Scientist: This site on a DUF4440 domain-containing protein from Gammaproteobacteria mixes greasy side chains with charges and exposed backbone. How does an antibody Fv cover the grease while compensating the polar groups for the water it displaces?

The target is: MHSYNTRQNPDVVTRLLHPSFREVGRSGNRFDYEETLASLKGEANSAGLIHSQDYECIELEPYTQLLLYKSAWVDESCVISTFTQCSSIWVFTGQSWQMQYHQGTPCASFEFVSAVVG

The starting Fv is: VH: EVQLVESGAEVKKPGSSVKVSCMASGGSISKNAFSWVRQAPGQGLEWMGGIFLRIGRINYAQKFQGRVTITADASTSTVYMELSSLRSEDTAVYYCARIDYIMLPFFQLYFLDVWGQGTTVTVSS VL: QSALTQPASLSGSPGQSITISCSGSSSDIGGFFSVSWYQQHPGKAPKLIIYDVSKRPSGVSDRLSGSKSGTTASLTISGLQAEDEADYYCSSSAFNINFVFGGGTKLTVL

Modelled complex:
Amino acid sequence: MHSYNTRQNPDVVTRLLHPSFREVGRSGNRFDYEETLASLKGEANSAGLIHSQDYECIELEPYTQLLLYKSAWVDESCVISTFTQCSSIWVFTGQSWQMQYHQGTPCASFEFVSAVVG
Amino acid sequence: EVQLVESGAEVKKPGSSVKVSCMASGGSISKNAFSWVRQAPGQGLEWMGGIFLRIGRINYAQKFQGRVTITADASTSTVYMELSSLRSEDTAVYYCARIDYIMLPFFQLYFLDVWGQGTTVTVSS
Amino acid sequence: QSALTQPASLSGSPGQSITISCSGSSSDIGGFFSVSWYQQHPGKAPKLIIYDVSKRPSGVSDRLSGSKSGTTASLTISGLQAEDEADYYCSSSAFNINFVFGGGTKLTVL
């Protein structure tokens, strides 16, 4: 099954992305909710997946969490690129948790590591 | 359509090891990810670990760390799970399952979409 | 044993609706965790019936629906039929690829 066979799922994006969403991307450019949705449709033609690791969750308030992690892009040929230090703010809206903010900062490459998960 | 075919039933003594194989049909597995899940008699499903061949990453459930080894051979489209230091509590059906995902902004959501038929491993003295 | 709690058994009559619950801590099934459901008939491997809380794979009846509120996910089967008699397992997963399963629910159709 191909990695992007489910990317045309607006219900899932609406479930997880806050309507007031904002992003500062790797380029330093800002994007809002509608621009992010449009970007996903463009990514429908790219084959690959996002690898992420080294998660740290910081409770800012009972209904607001800051999530820190590292990410990289892995293409169809298993080439790894786009190493990023990431942060996101998740808020509880009374019914669900939604991502209200995401920021990606270019960083040096890092090794993909096996994890003990538990 | 991908199918997962596992190796046959095994009867093992306590203290030994077992290695179960899972062959994927339908081409190369180098871009895929697979989990191992077991089910003891009359009990529920228990995740043991998974291998992400595209990125060369293996994750193990903490309960099995140090006893389970997951490997793959892309040339034969086969994933393996080896469980060492077997005990009677390891008597179970061992399933392999393919990990599939939904691509979202900044991450993926994962699930197990294709399952092997299961391998019965019996550990008895 | 199971980090996710499901009722051990439920029963219903043909034509009725039944709902199977799946609950856990916020660290196991919290707000951004993906939830999937698996159906297992006796002697068979599990089969994916719901992914990402509410999505159905191709070939799964629209009588099956899923939802989640807080740390509780639910599977609803409407228009209950004999073939729905099976064991049902919920599972959660987050960004760290770690699948946590419920203890399972045996559904009997009377």
């Amino acid at each position: 099954m191909h990695s992007y066979n489910t990317r045309q799922n607006p219900d899932v994006v609406t479930r997880l992305l806050h309507p007031s969403f904002r992003e500062v991307g790797r380029s330093g450019n800002r994007f809002d909710y509608e621009e992010t949705l449009a970007s996903l449709k463009g990514e429908a033609n790219s084959a690959g997946l996002i690898h992420s690791q080294d998660y740290e969750c910081i409770e800012l308030e009972p209904y607001t969490q800051l999530l820190l992690y590292k990410s990289a892009w892995v293409d169809e040929s298993c080439v790894i690129s786009t190493f990023t230090q990431c942060s996101s703010i998740w808020v509880f809206t009374g019914q669900s948790w939604q991502m209200q903010y995401h920021q990606g900062t270019p960083c040096a490459s890092f090794e993909f590591v096996s994890a003990v998960v538990g | 359509e991908v199918q997962l075919v596992e190796s046959g039933a095994e009867v093992k003594k306590p203290g030994s090891s077992v290695k179960v194989s899972c062959m994927a049909s339908g081409g190369s597995i180098s871009k895929n990810a697979f989990s191992w899940v077991r089910q003891a008699p009359g009990q529920g499903l228990e995740w043991m670990g998974g291998i992400f061949l595209r990125i060369g990453r293996i994750n193990y459930a903490q309960k099995f760390q140090g006893r389970v080894t997951i490997t793959a051979d892309a040339s034969t489209s086969t994933v393996y799970m080896e469980l060492s230091s077997l005990r009677s509590e390891d008597t179970a059906v061992y399933y392999c399952a393919r990990i599939d995902y939904i691509m979202l902004p900044f991450f993926q959501l994962y699930f197990l979409d294709v399952w092997g038929q299961g391998t019965t491993v019996t550990v008895s003295s | 044993q199971s980090a996710l709690t499901q009722p051990a058994s439920l029963s219903g009559s043909p034509g009725q609706s039944i709902t199977i619950s799946c609950s856990g801590s916020s660290s196991d099934i919290g707000g951004f965790f993906s939830v999937s459901w698996y159906q297992q008939h006796p002697g068979k491997a599990p089969k994916l019936i719901i992914y990402d809380v509410s999505k159905r794979p191709s070939g799964v009846s629209d009588r099956l629906s899923g939802s989640k509120s807080g740390t509780t996910a639910s599977l609803t089967i409407s228009g209950l039929q004999a073939e729905d008699e099976a064991d049902y397992y919920c599972s959660s997963s987050a960004f760290n690829i770690n699948f946590v399963f419920g203890g399972g629910t045996k559904l009997t159709v009377l």

Colleague: We can compare each mutant with the current lead, numbering residues sequentially along each chain. All structures, and every verdict on whether binding rises, falls or holds, are computed rather than measured.

Scientist: Take heavy-chain F to L at position 106, with light-chain F to M at position 32 and Y to N at position 51. Better, worse or a tie?

Colleague: Worse, by prediction. In CDR-H3, the leucine keeps target M99 and H102 but loses F21 and E23, suggesting it underfills that space. Light-chain M32 adds target L67, and position 51 has no steady contact either way. No single mutation can be blamed.

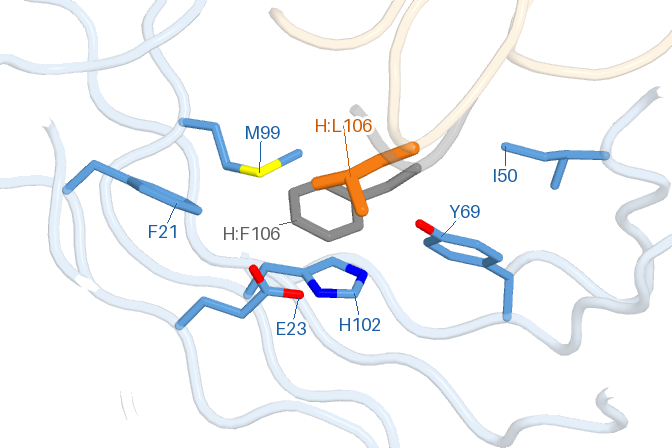
Heavy-chain F to L at position 106, old side chain gray and new orange, with target F21, E23, M99 and H102 in blue. In every panel, a dashed line is a polar contact in that particular model; a bond that most other predictions lack is treated as absent in the text.

Scientist: Does the Fv hold tighter with heavy-chain N to L at position 59 and M to Y at position 103, plus light-chain N to D at position 98?

Colleague: Seemingly not; its modelled grip loosens. Heavy-chain L59 cannot make asparagine's hydrogen bond to the target's A115 backbone, and Y103 leaves target L49 and I50 for T6 and W73. Either could matter. Light-chain D98 stays against target V117.

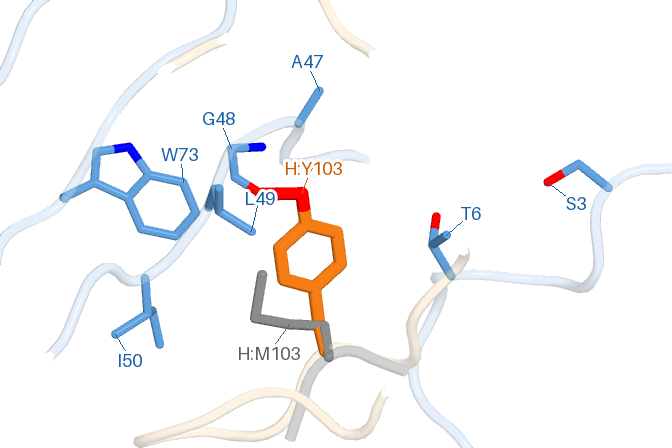
Heavy-chain M to Y at position 103, with target T6, L49, I50 and W73.

Scientist: Imagine only heavy-chain I to L at position 55. How does affinity compare?

Colleague: It is predicted to be roughly unchanged. This CDR-H2 residue keeps target H51 and V74 while losing F112, so a similar hydrophobic shape seems tolerated.

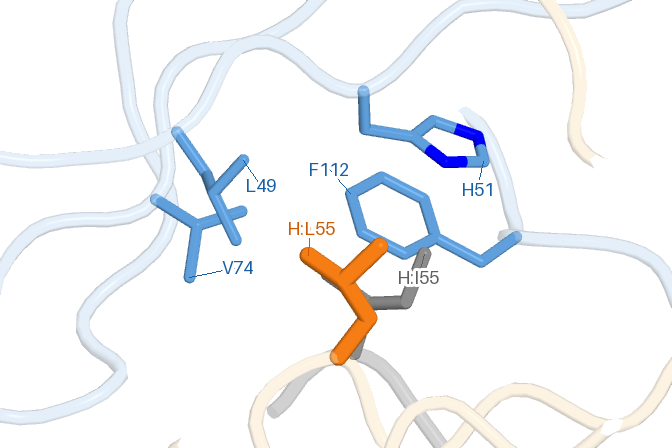
Heavy-chain I to L at position 55, with target H51, V74 and F112.

Scientist: True or false: heavy-chain K to R at position 31, L to I at position 104 and P to V at position 105 cost binding.

Colleague: True, predicted binding falls. Heavy-chain P105 rests against target T36 and L40, whereas valine only grazes its neighbours, a plausible cause. Heavy-chain I104 trades target V13 for L16, and R31 preserves the hydrogen bond to the target's E76 backbone.

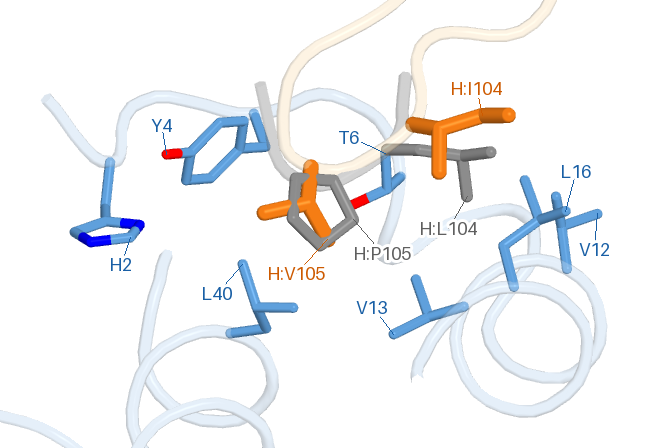
Heavy-chain L to I at position 104 and P to V at position 105, with target V12, V13, L16 and L40.

Scientist: How would you tag heavy-chain R to Y at position 54 and F to M at position 106, with light-chain D to Q at position 52?

Colleague: Worse, as computed. Neutral light-chain Q52 loses the salt bridge to target R15, and heavy-chain M106 loses target E23; both may contribute. Heavy-chain Y54 still meets target L49.

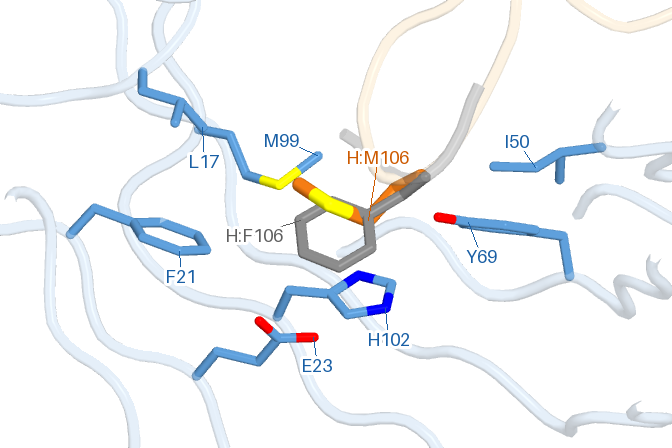
Heavy-chain F to M at position 106, with target F21, E23, M99 and H102.

Scientist: Does heavy-chain N to V at position 32 tighten the hold?

Colleague: Apparently not; the predicted grip stays similar. This CDR-H1 asparagine only brushes target M1 and valine finds no lasting partner, so little seems at stake.

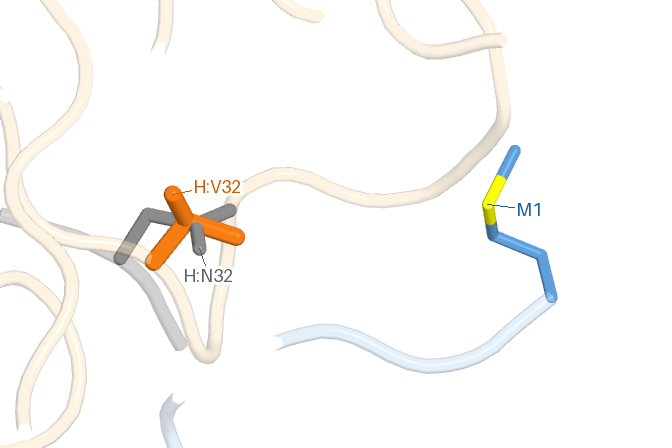
Heavy-chain N to V at position 32, with target M1.

Scientist: Picture heavy-chain P to D at position 105 and F to Q at position 107, with light-chain N to E at position 96. What happens to affinity?

Colleague: It is expected to be far lower. In the current lead, heavy-chain P105 meets target T36 and L40, heavy-chain F107 meets L16, W90 and M99, and light-chain N96 meets Y55. Polar replacements probably suit that largely greasy surface poorly, but the mutant cannot be placed reliably, so its contacts are unknown.

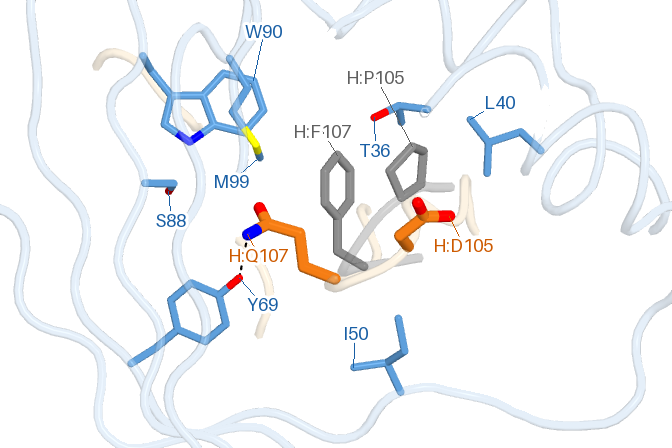
Heavy-chain F to Q at position 107 and P to D at position 105, with target T36, L40, W90 and M99.

Scientist: True or false: binding suffers with heavy-chain D to S at position 100 and F to Y at position 106, plus light-chain K to V at position 55.

Colleague: True, in the prediction. Heavy-chain Y106 adds a hydrogen bond to target E23, and S100 settles against target Y4, while light-chain V55 mostly lets go of target V12. The new contacts apparently fail to compensate.

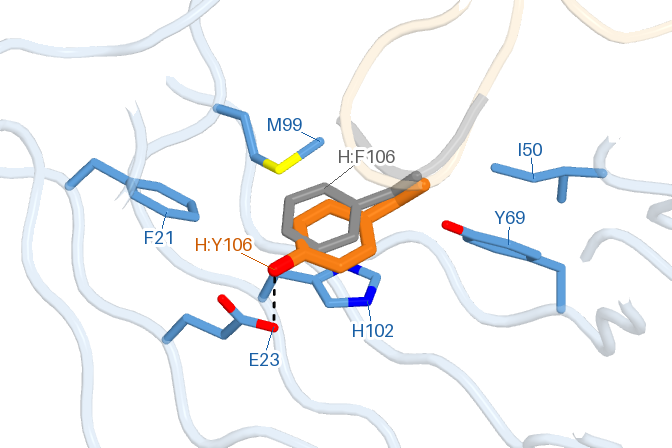
Heavy-chain F to Y at position 106, with target F21, E23, M99 and H102.

Scientist: And heavy-chain F to Y at position 106 alone: better, worse or tied?

Colleague: Predicted worse. Tyrosine keeps the ring's contacts and bonds to target E23, while heavy-chain P105 loses target T36. Perhaps that bond does not repay stripping water from the hydroxyl; the contacts alone don't settle it.

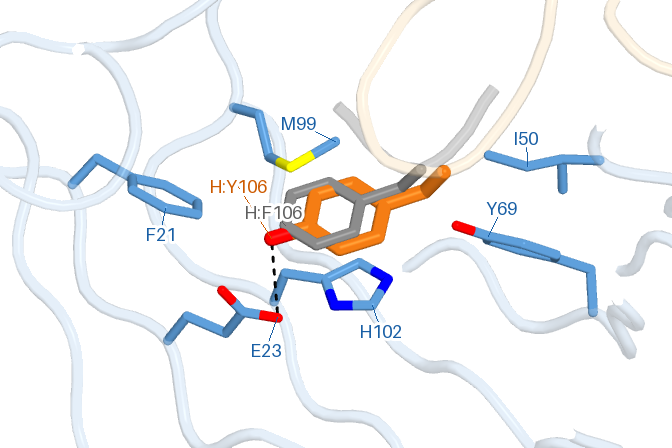
Heavy-chain F to Y at position 106, with target E23, I50, Y69 and H102.

Scientist: Is the grip firmer with heavy-chain P to L at position 105, plus light-chain F to E at position 32 and F to W at position 95?

Colleague: Seemingly not; it is computed to loosen. Heavy-chain L105 exchanges target T36 and L40 for L17. Light-chain W95 gains a hydrogen bond to target Y55 but loses W90, and E32 puts a charge against that same tryptophan, which may be unfavorable.

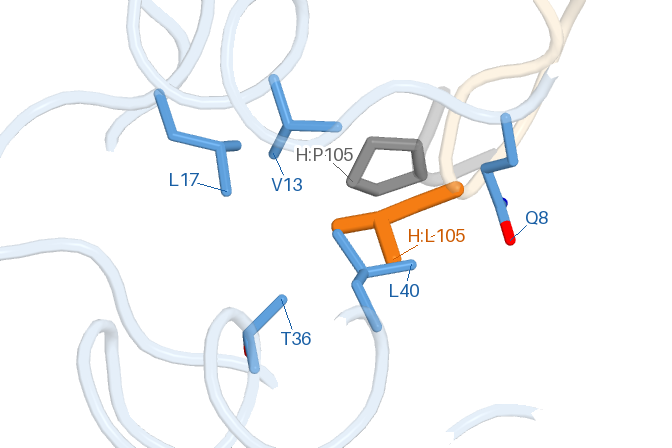
Heavy-chain P to L at position 105, with target L17, T36 and L40.

Scientist: Suppose the only difference is heavy-chain F to W at position 106. Where does affinity land?

Colleague: Far higher, by prediction, and this mutant becomes the current lead. Tryptophan keeps target F21, E23, M99 and H102, reaches L17 and T36, and hydrogen-bonds to E23. Its loop neighbours give up target T36 and M99. Since tyrosine also bonds to E23, the larger ring's fit is the likelier explanation.

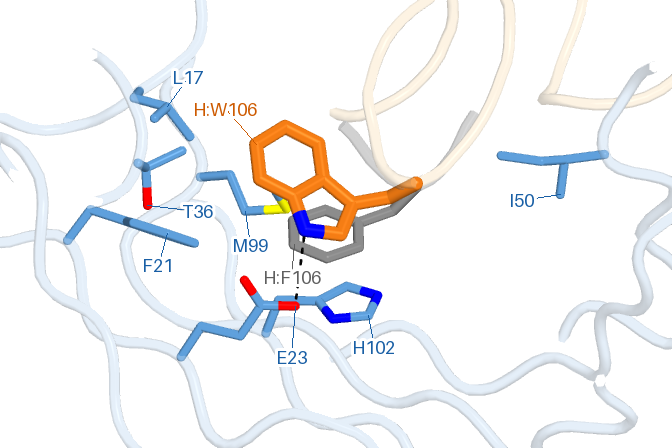
Heavy-chain F to W at position 106, with target L17, F21, E23, T36, M99 and H102.

Scientist: True or false: heavy-chain R to F at position 57, I to Y at position 58 and W to Q at position 106 sacrifice binding.

Colleague: True, and the predicted loss is large. Heavy-chain Q106 still bonds to target E23 but loses L17, F21, T36 and M99, again suggesting that bulk matters. However, heavy-chain F57 also forfeits hydrogen bonds to target S114, and Y58 shifts its backbone pairing from target A115 to V116.

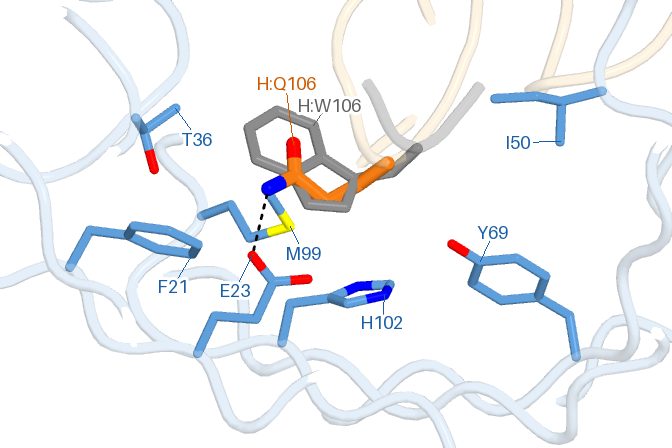
Heavy-chain W to Q at position 106, with target F21, E23, T36 and M99.

Scientist: Give me a tag for heavy-chain P to G at position 105 and L to P at position 109, with light-chain G to K at position 31.

Colleague: Far worse, as modelled, with no dependable bound arrangement. Beforehand, heavy-chain P105 touches target L40, heavy-chain L109 skims V12 and R15, and the light-chain G31 backbone bonds to Q65. Glycine adds flexibility and proline restricts it, so CDR-H3 may lose its shape.

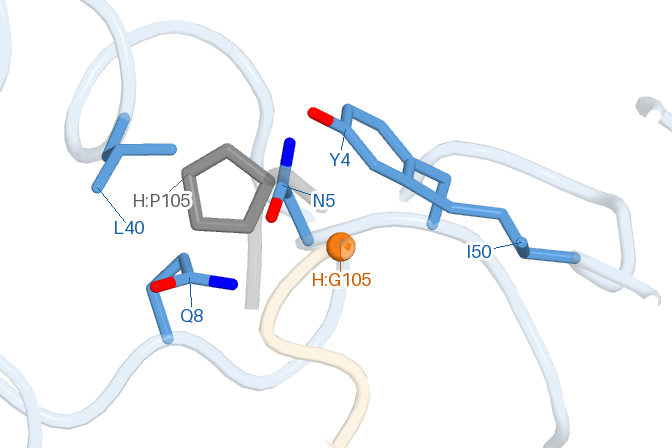
Heavy-chain P to G at position 105, with target Q8, L40 and I50.

Scientist: Does it hold more tightly with heavy-chain M to Q at position 103, plus light-chain F to L at position 33 and N to E at position 96?

Colleague: Seemingly yes; predicted binding improves, and all three mutations enter the current lead. Heavy-chain Q103 keeps target L49, leaves W73, and hydrogen-bonds to the G48 and I50 backbone, which methionine does not. Light-chain position 33, previously unengaged, now meets target L16 and W90 and bonds through its backbone to R15. Light-chain E96 swaps a bond to the target's S52 backbone for contact with Y55. The pose also shifts, so the credit cannot be divided.

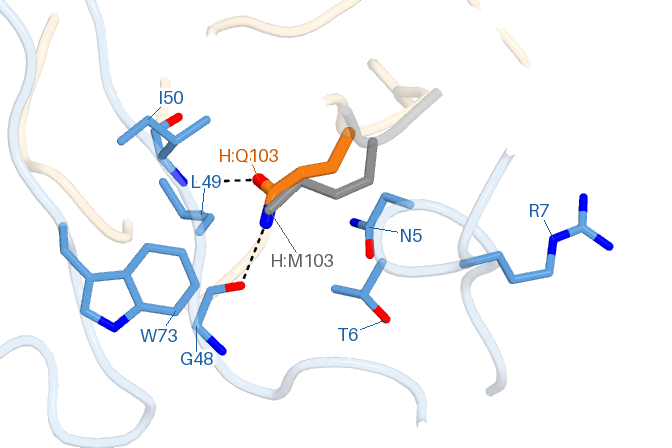
Heavy-chain M to Q at position 103, with target G48, L49, I50 and W73.

Scientist: Imagine heavy-chain Y to L at position 101 and Q to W at position 103, with light-chain I to E at position 29. How does affinity compare?

Colleague: Lower than the current lead's, by prediction. Heavy-chain W103 reaches target T6, R7, Q8 and W73 but abandons the bonds to G48 and I50. Light-chain E29 loses target W90 and W97. Those losses may outweigh the gains, including heavy-chain L101's closer contact with target Y4.

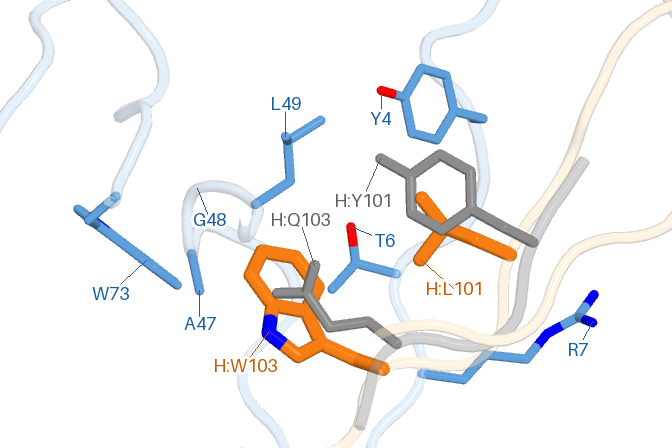
Heavy-chain Q to W at position 103 and Y to L at position 101, with target Y4, T6, G48, L49 and W73.

Scientist: True or false: heavy-chain L to V at position 104 and Q to N at position 108, with light-chain V to I at position 53, weaken binding.

Colleague: False; it gains predicted binding, and all three carry forward. Heavy-chain V104 meets target V13 and L16 as well as V12, while N108 preserves the bond to the target's I50 backbone. Light-chain I53 rests against target R15, which valine only brushes. Together, these small size changes may give a snugger fit.

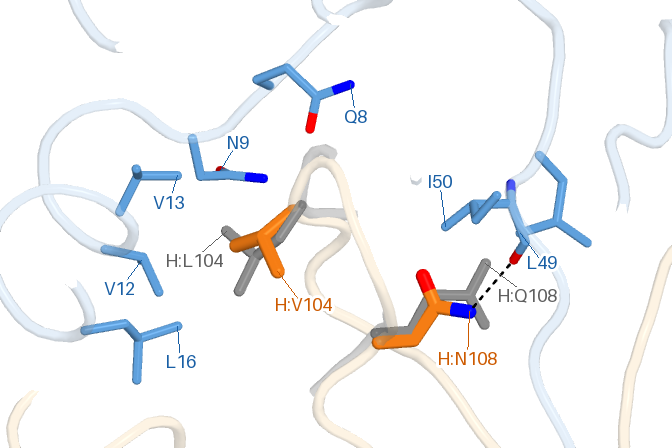
Heavy-chain L to V at position 104 and Q to N at position 108, with target V12, V13, L16 and I50.

Scientist: Better, worse or a tie for heavy-chain N to Y at position 108, with light-chain S to N at position 27 and E to R at position 96?

Colleague: Worse, as computed. Heavy-chain Y108 and light-chain N27 retain their bonds to target I50 and Q65, respectively, while light-chain R96 trades target Q53 for V117. Elsewhere, heavy-chain K31 and Y101 lose target E76 and L49, but no clear cause emerges.

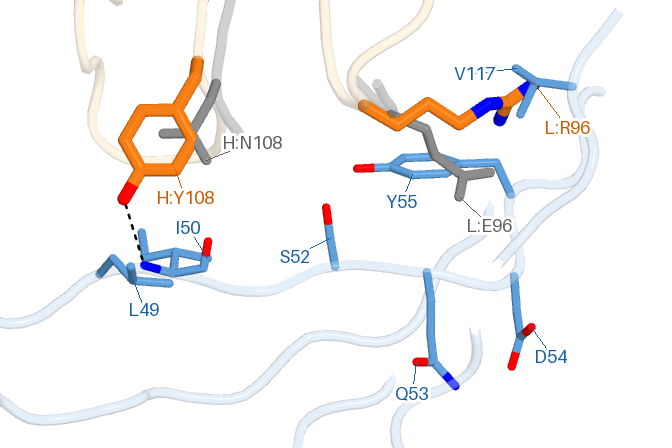
Light-chain E to R at position 96 and heavy-chain N to Y at position 108, with target I50, Q53, Y55 and V117.

Scientist: Which design comes out best overall?

Colleague: The one carrying heavy-chain Q103, V104, W106 and N108 with light-chain L33, I53 and E96. Its interface is confidently modelled, and it is predicted to bind far better than the start.

Its sequence is: VH: EVQLVESGAEVKKPGSSVKVSCMASGGSISKNAFSWVRQAPGQGLEWMGGIFLRIGRINYAQKFQGRVTITADASTSTVYMELSSLRSEDTAVYYCARIDYIQVPWFNLYFLDVWGQGTTVTVSS VL: QSALTQPASLSGSPGQSITISCSGSSSDIGGFLSVSWYQQHPGKAPKLIIYDISKRPSGVSDRLSGSKSGTTASLTISGLQAEDEADYYCSSSAFEINFVFGGGTKLTVL

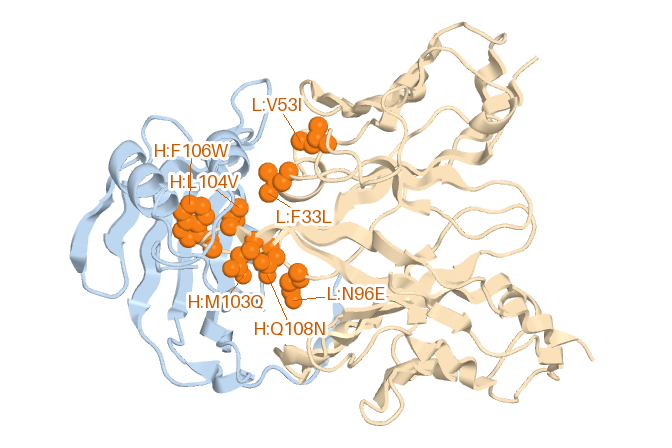
The whole final complex, target pale blue and binder pale orange, with side chains that differ from the start as orange spheres.

Scientist: So what does this target want from a binder?

Colleague: The predictions favor a hydrophobic CDR-H3 tip flanked by amides. The clearest preference is tryptophan at heavy-chain position 106, filling the space among target L17, F21, T36, M99 and H102 while bonding to E23. Around it, the favored heavy chain has a compact V104, a rigid P105 and an aromatic F107, with Q103 and N108 bonding to target backbone, though these are judged only in combinations.

In the modelled complex, heavy-chain positions 58, 60 and 62 pair backbone to backbone with target A115 and V117. Hydrophobic light-chain I29, L33 and F95 cover target W90, and acidic light-chain D52 pairs with target R15.

The predictions argue against tyrosine or smaller residues at heavy-chain position 106. More tentatively, they disfavor replacing heavy-chain P105, placing bulky aromatics at heavy-chain position 103, and bringing charged or polar side chains against target W90. An added hydrogen bond does not by itself improve predicted binding.